Interviewer: The target is the addiction module toxin RelE from Hyphomicrobiales: MVALHRTRRFDKRVAALGSEERTRALKSLKQFLADPRHPSLHFEKLSGSDYRTIRVDMNFRIVMLQNFDGSFDLIDVDSHSTIYNKYG

The starting minibinder is: MEKEKKKRHSIKFITEEEFKELIKLLLSHGAKLTKEDDVINVSRDEDGESIPILYNDEDDDPVFAVFIDVPEPDEELSPEEIAEIIVKNLR

Predicted structure:
Amino acid sequence: MVALHRTRRFDKRVAALGSEERTRALKSLKQFLADPRHPSLHFEKLSGSDYRTIRVDMNFRIVMLQNFDGSFDLIDVDSHSTIYNKYG
Amino acid sequence: MEKEKKKRHSIKFITEEEFKELIKLLLSHGAKLTKEDDVINVSRDEDGESIPILYNDEDDDPVFAVFIDVPEPDEELSPEEIAEIIVKNLR
Repeated sequence: MVALHRTRRFDKRVAALGSEERTRALKSLKQFLADPRHPSLHFEKLSGSDYRTIRVDMNFRIVMLQNFDGSFDLIDVDSHSTIYNKYG
Repeated sequence: MEKEKKKRHSIKFITEEEFKELIKLLLSHGAKLTKEDDVINVSRDEDGESIPILYNDEDDDPVFAVFIDVPEPDEELSPEEIAEIIVKNLR
């Protein structure tokens, strides 16, 4: 089973989302726990880094890092363009 | 001396039935609940720390999630255990 760890940044970003985006983010995380390879998630590594992302909707992505024990730290949630500027 | 296990910031996804039971348990323990859209904030006092319960039941794929800190993030927890953790953390 995959374990998810929240960070302070992730919590702040989730609280700042509109309710529809927050619900979609939670559904994506629930799907990730059930099947991280589900095609709707578009689980991928950002080029040139160790960051991974999953899709929330057309605009938003969740950024994560995998720990050595296989768990994931949830780092950020933001628009796709902002994510590439911050982490890409 | 026993080493205290470090708690991890976790997300627990629960069923609608578990969500309903959790709400009843929190109210029975005297917790204050304030609702803002898709968030129920659980607190002891209005000025104190709050713990969010996130929910959406407006479509055919409802989601219910609790942001809590636990020593075993992959451990399955009953609504009673979740309520006890929340109430303990509010003190």

Where do they meet?

Designer: The site combines a target strand, around H5 and R6, with a helical surface that includes R22, T23, L26 and K27. The binder's first strand pairs with that strand, while its sheet and loops lie against the helices. All structures and binding effects here are computed, and none is measured. Each candidate is compared with the parent, the best design so far.

Interviewer: What is the expected effect of E21K on binding?

Designer: It is expected to have essentially none, so the parent stays. Position 21, in the binder's first helix, makes no lasting target contact with either charge. Binder I68 loses its backbone hydrogen bond to target R6, at no apparent cost.

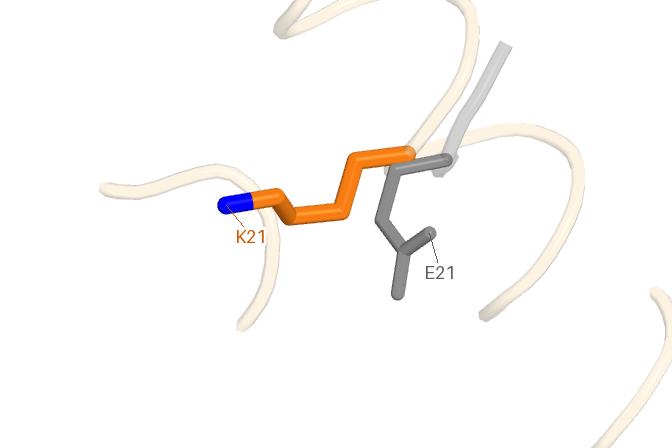
E21K, with no target residue near enough to draw; close-ups show the old side chain in gray, the new in orange and target residues in blue. In every panel, a dashed line is a polar contact in that particular model; some don't hold up in repeat predictions, and the text doesn't count them.

Interviewer: Which binds more tightly, N56G or the parent?

Designer: Neither; they look equivalent in the predictions, and N56 stays. This asparagine in the binder's fourth strand rests against target T23, which glycine hardly reaches. That packing seems to contribute little.

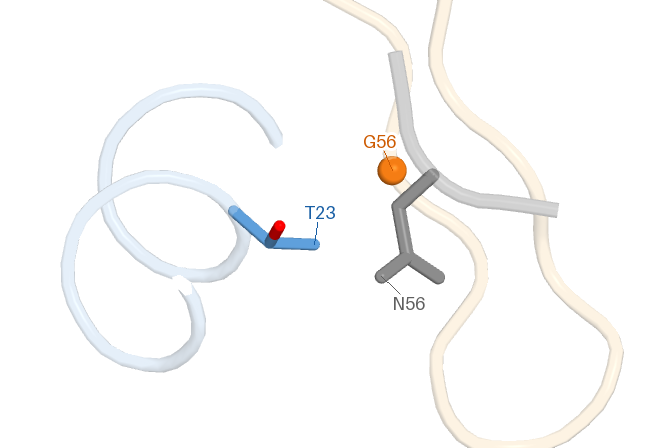
N56G beside target T23.

Interviewer: What does E58D do?

Designer: Predicted binding holds steady, and the parent is unchanged. The loop glutamate has no stable target contact, and the shorter aspartate only grazes target K27. Neighboring binder D59 loses its salt bridge to K27, so that pairing appears dispensable.

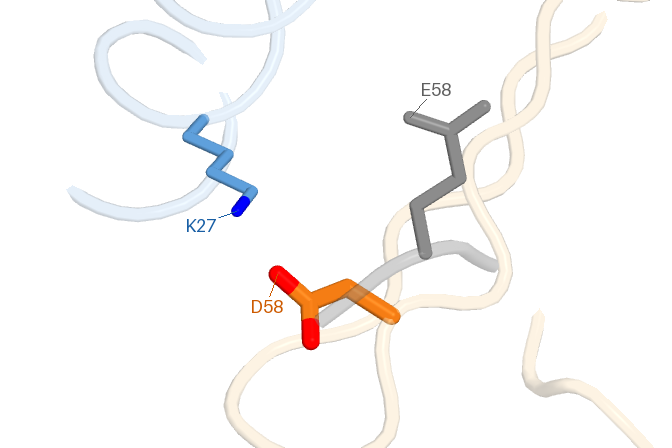
E58D near target K27.

Interviewer: What should we expect from D38N?

Designer: It is expected to enhance binding, and it becomes the parent. In a binder loop, D38 lies against target S19 and forms a salt bridge with R22; neutral asparagine only brushes them. However, binder D37 gains a backbone hydrogen bond to R22, and binder N56 a hydrogen bond to target T23, while the bond from binder I68 to target R6 drops out. I infer that removing the charge lets this region settle more favorably.

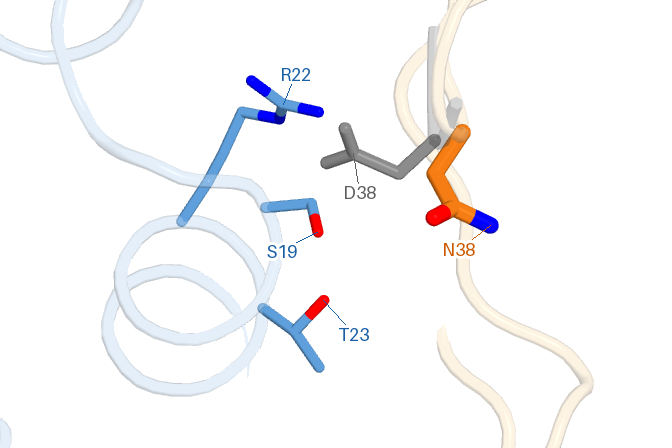
D38N with target S19, R22 and T23.

Interviewer: How does V87A compare with that parent?

Designer: They look equivalent in predicted binding, so valine stays. Position 87 is in the binder's second helix, and neither side chain keeps contact with the target. Trimming it leaves the interface much as it is.

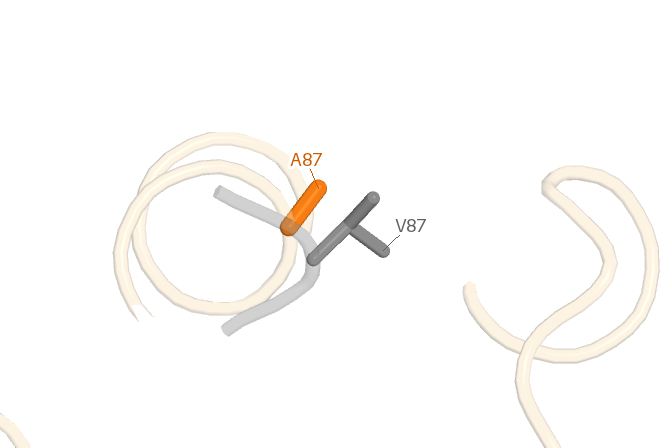
V87A, with no target residue near enough to draw.

Interviewer: What does F67M do to binding?

Designer: It strengthens predicted binding and joins D38N in the parent. From the binder's fifth strand, phenylalanine packs against target R6, D11 and V14, whereas methionine keeps only R6. The gains come along the first strand: binder R8 forms a salt bridge with target D73, and binder I11 packs against target L4 and bonds to it backbone to backbone. Replacing a rigid ring with a flexible, still nonpolar chain may let the strands pair more fully.

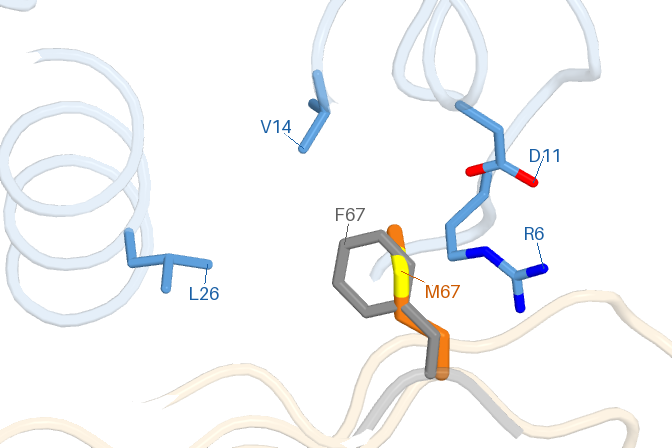
F67M with target R6, D11, V14 and L26.

Interviewer: What is the expected effect of P62V?

Designer: It is expected to diminish binding sharply, and proline stays. The backbone of this binder loop residue hydrogen-bonds to target K30. With valine, no reliable bound arrangement emerges. Proline restricts backbone geometry, so it may hold the loop in a shape that fits the helix.

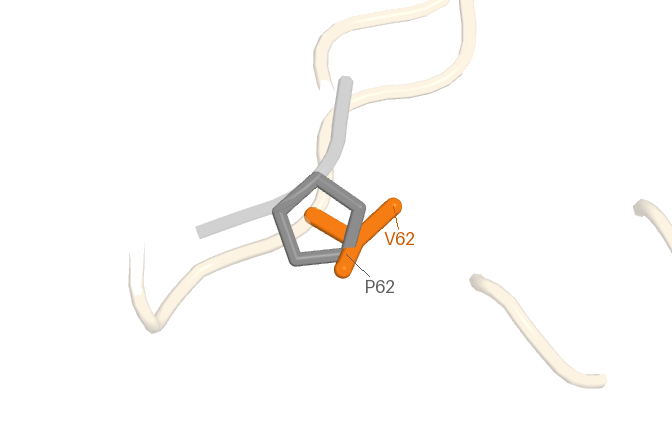
P62V, with no target residue near enough to draw.

Interviewer: Between V39R and the parent, which binds more tightly?

Designer: The parent, by a wide predicted margin, so it stays. Both side chains at this position in the binder's third strand just skim target R22. Further off, binder D74 loses its contacts with target A3 and H5. A positive charge near R22 could be unfavorable, but the contacts don't clearly explain so large a drop.

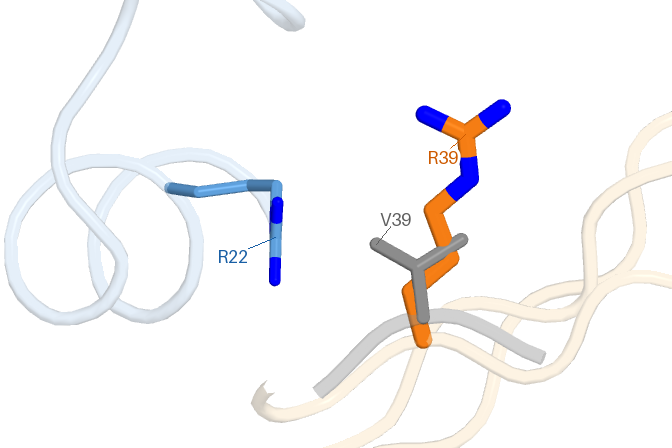
V39R beside target R22.

Interviewer: What does S10V do?

Designer: Nothing notable to predicted binding, and serine is retained. In the binder's first strand, S10 hydrogen-bonds to the backbone of target L4 and uses its own backbone to bond to R6. Valine, lacking a hydroxyl, keeps only the latter. Binder P73 gains packing against target H5, while binder D74 lets go of A3 and H5. The hydroxyl seems optional.

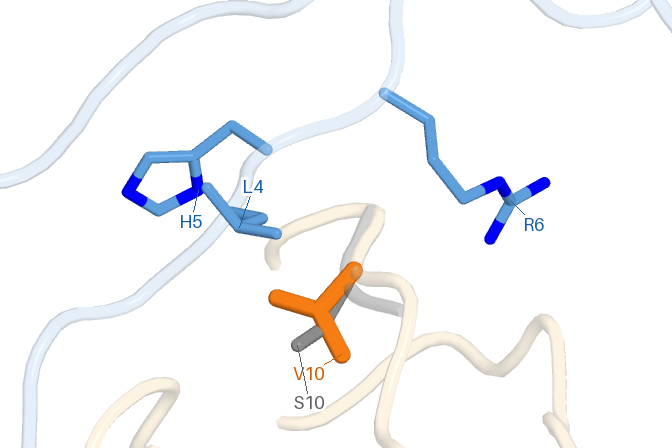
S10V with target L4, H5 and R6.

Interviewer: What effect do you expect from D74E?

Designer: No appreciable effect is predicted, so the parent stands. The loop aspartate packs against target A3 and hydrogen-bonds to H5. The longer glutamate keeps that bond and shifts its packing to H5, while binder I68 loses its backbone bond to target R6. Either acid seems able to serve at this edge.

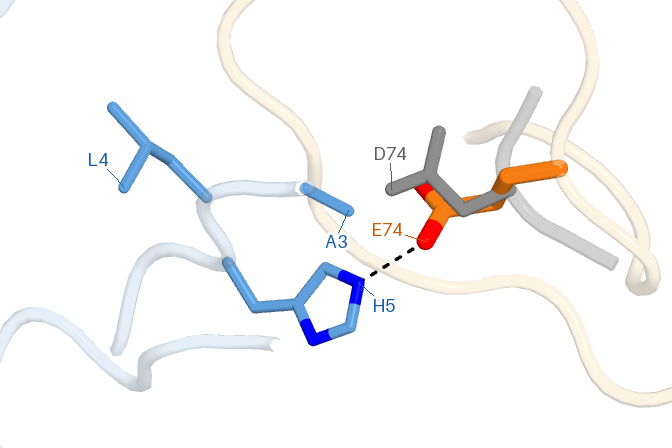
D74E with target A3, L4 and H5.

Interviewer: Compare F13L with the parent. Which binds better?

Designer: The parent is predicted to bind far better and is kept. F13 projects from the binder's first strand onto target L26, L29, K30 and L33, a largely nonpolar helical patch. Leucine gives no dependable model of the complex. It is hydrophobic too, so the size and flat shape of the ring probably matter.

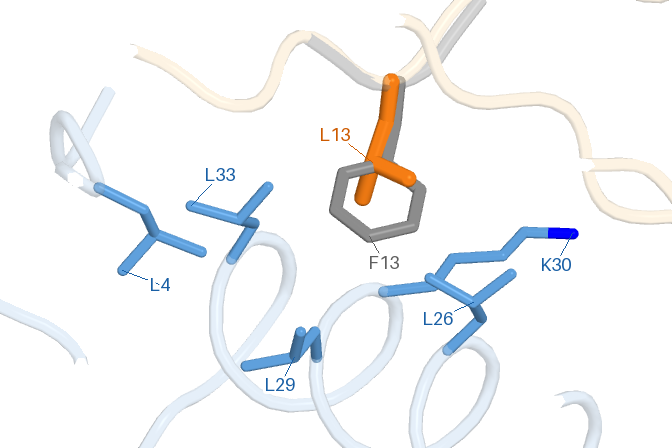
F13L with target L4, L26, L29, K30 and L33.

Interviewer: What does R8L do to binding?

Designer: It weakens predicted binding greatly, so arginine remains. R8, in the binder's first strand, packs against target H5, hydrogen-bonds to it and forms the salt bridge with target D73. Leucine preserves only the packing. Binder P62 and D74 also lose their hydrogen bonds to target K30 and H5, respectively. Nonpolar contact alone appears insufficient here.

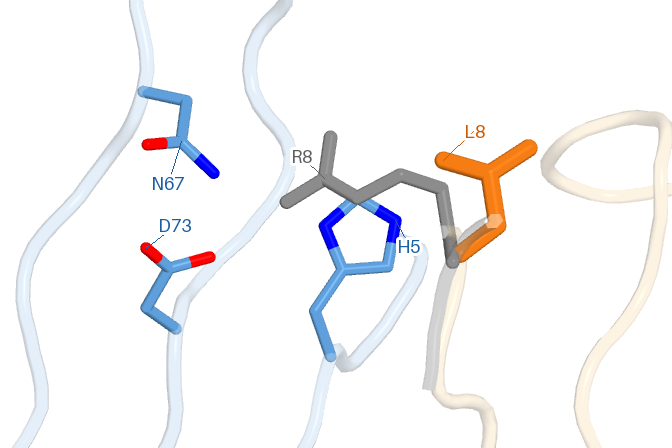
R8L with target H5, N67 and D73.

Interviewer: What is expected of I11E?

Designer: A large loss of binding is expected, and the mutation is dropped. Binder I11 pairs its backbone with target L4 and packs against L4 and R6. With glutamate, the complex cannot be modelled with confidence. Although an acid might seem a good partner for R6, it probably puts a charge into a sheltered spot lined with target leucines.

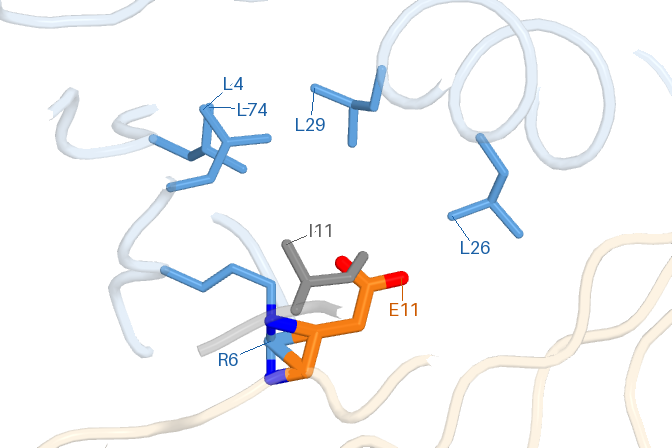
I11E with target L4, R6, L26, L29 and L74.

Interviewer: Which is tighter, I68V or the parent?

Designer: Neither, by prediction, so isoleucine stays. This residue in the binder's fifth strand hydrogen-bonds to target R6 through its backbone, and valine does the same. Both are branched side chains suited to strands, and the bond evidently doesn't need the extra carbon.

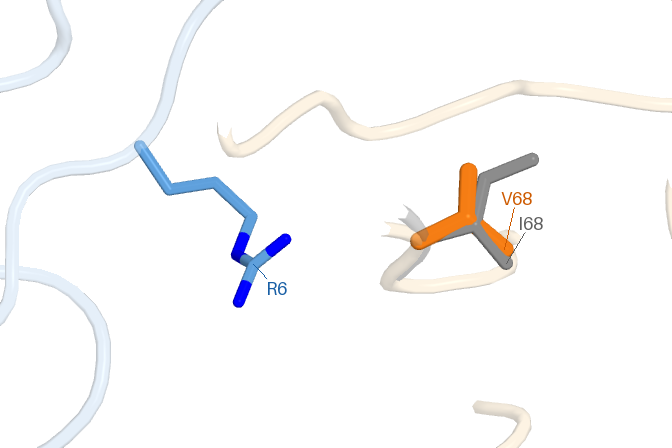
I68V beside target R6.

Interviewer: What does F13A do?

Designer: It severely weakens predicted binding, and phenylalanine is kept. Alanine removes the ring that covers target L26, L29, K30 and L33, and no trustworthy placement of the binder results. Together with the leucine candidate, this suggests that the patch needs a large side chain to fill it.

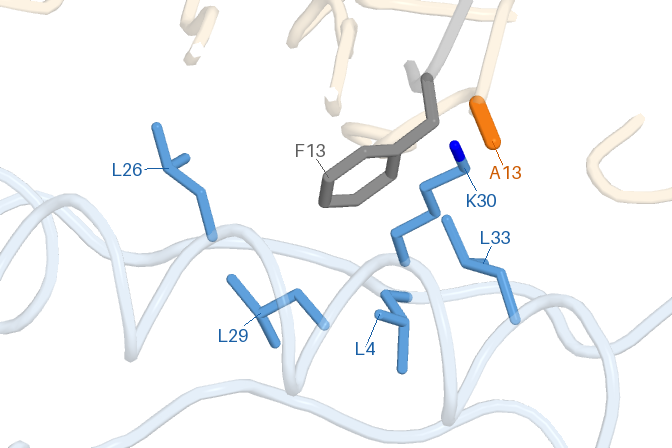
F13A with target L4, L26, L29, K30 and L33.

Interviewer: What is the expected effect of R8N?

Designer: It is expected to diminish binding greatly, so the parent stays. Asparagine makes only glancing contact with target H5 and loses the salt bridge to D73. Binder I11 loses its backbone pairing with target L4, and binder D74 its hold on A3 and H5. Since neither leucine nor polar asparagine substitutes, arginine's reach and positive charge are the likely requirements.

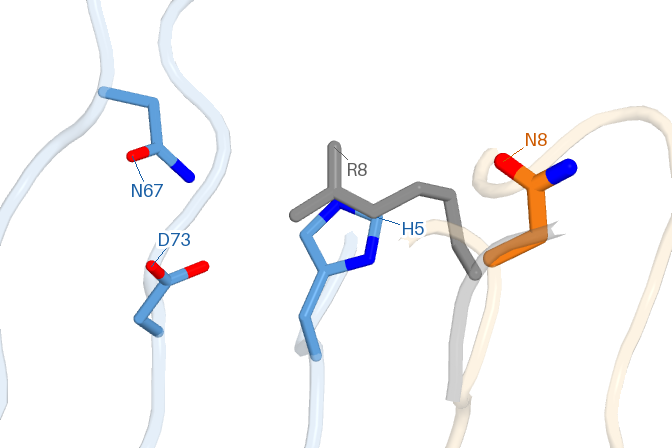
R8N with target H5, N67 and D73.

Interviewer: How does M67D compare with the parent?

Designer: The parent is far ahead in predicted binding and is retained. Methionine packs against target R6, while aspartate yields no convincing complex. The short acid could lose that packing and be repelled by nearby target D11. Phenylalanine and methionine both support a modelled interface, which points to a nonpolar preference.

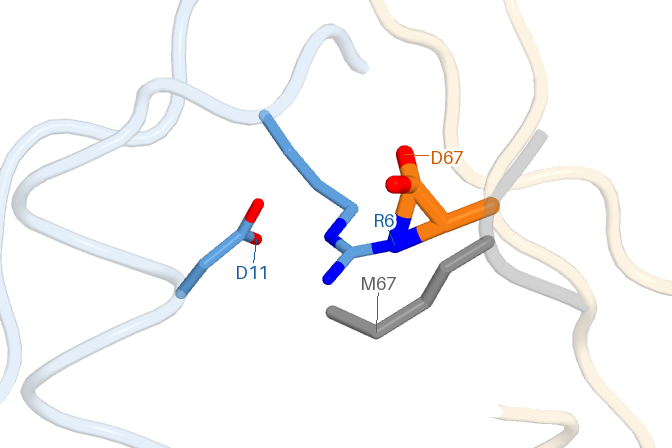
M67D with target R6 and D11.

Interviewer: What does V63L do to binding?

Designer: It weakens predicted binding by a lot, and valine stays. From the binder's fifth strand, V63 packs against target L26 and K27; leucine reaches T23 as well. Yet binder R8 loses its salt bridge to target D73, binder I11 its backbone pairing with target L4, and binder P62 its bond to target K30. The extra bulk may lever the binder out of position.

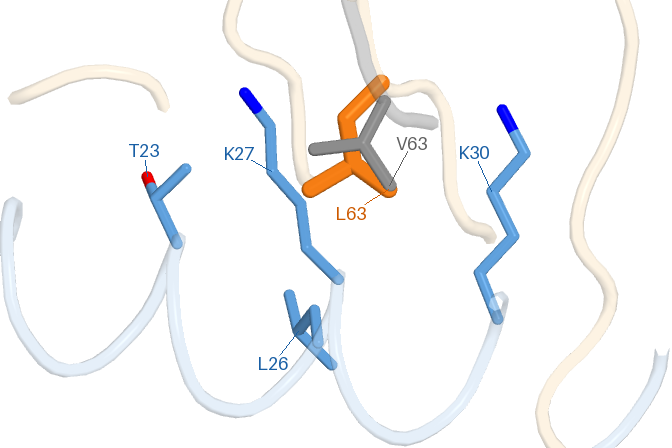
V63L with target T23, L26, K27 and K30.

Interviewer: Which design is best overall?

Designer: The one carrying D38N and F67M, which is predicted to bind far better than the start and has a confidently modelled interface: MEKEKKKRHSIKFITEEEFKELIKLLLSHGAKLTKEDNVINVSRDEDGESIPILYNDEDDDPVFAVMIDVPEPDEELSPEEIAEIIVKNLR

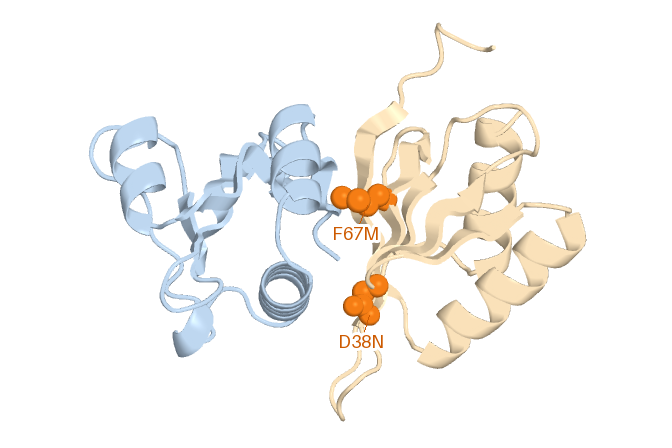
The final complex, with the target in pale blue, the binder in pale orange and side chains that differ from the start as orange spheres.

Interviewer: What does this target want from a binder?

Designer: The predictions favor a strand paired along target L4 to R6, with a long, positive side chain at binder position 8 to reach target H5 and D73, and a hydrophobic one at 11. Against the target's helix, they favor a large aromatic ring at binder 13, proline at 62 and compact valine at 63. Flexible, nonpolar methionine is preferred at binder 67, and neutral asparagine over aspartate at 38.

The substitutions tried at binder 10, 21, 56, 58, 68, 74 and 87 make little predicted difference. The changes to avoid are acids at 11 or 67, arginine at 39, shorter neutral side chains at 8, smaller ones at 13, loss of the proline at 62 and added bulk at 63. Throughout, the predictions favor side chains that let the strand pairing and helix packing fit together, even when those side chains touch less of the target themselves.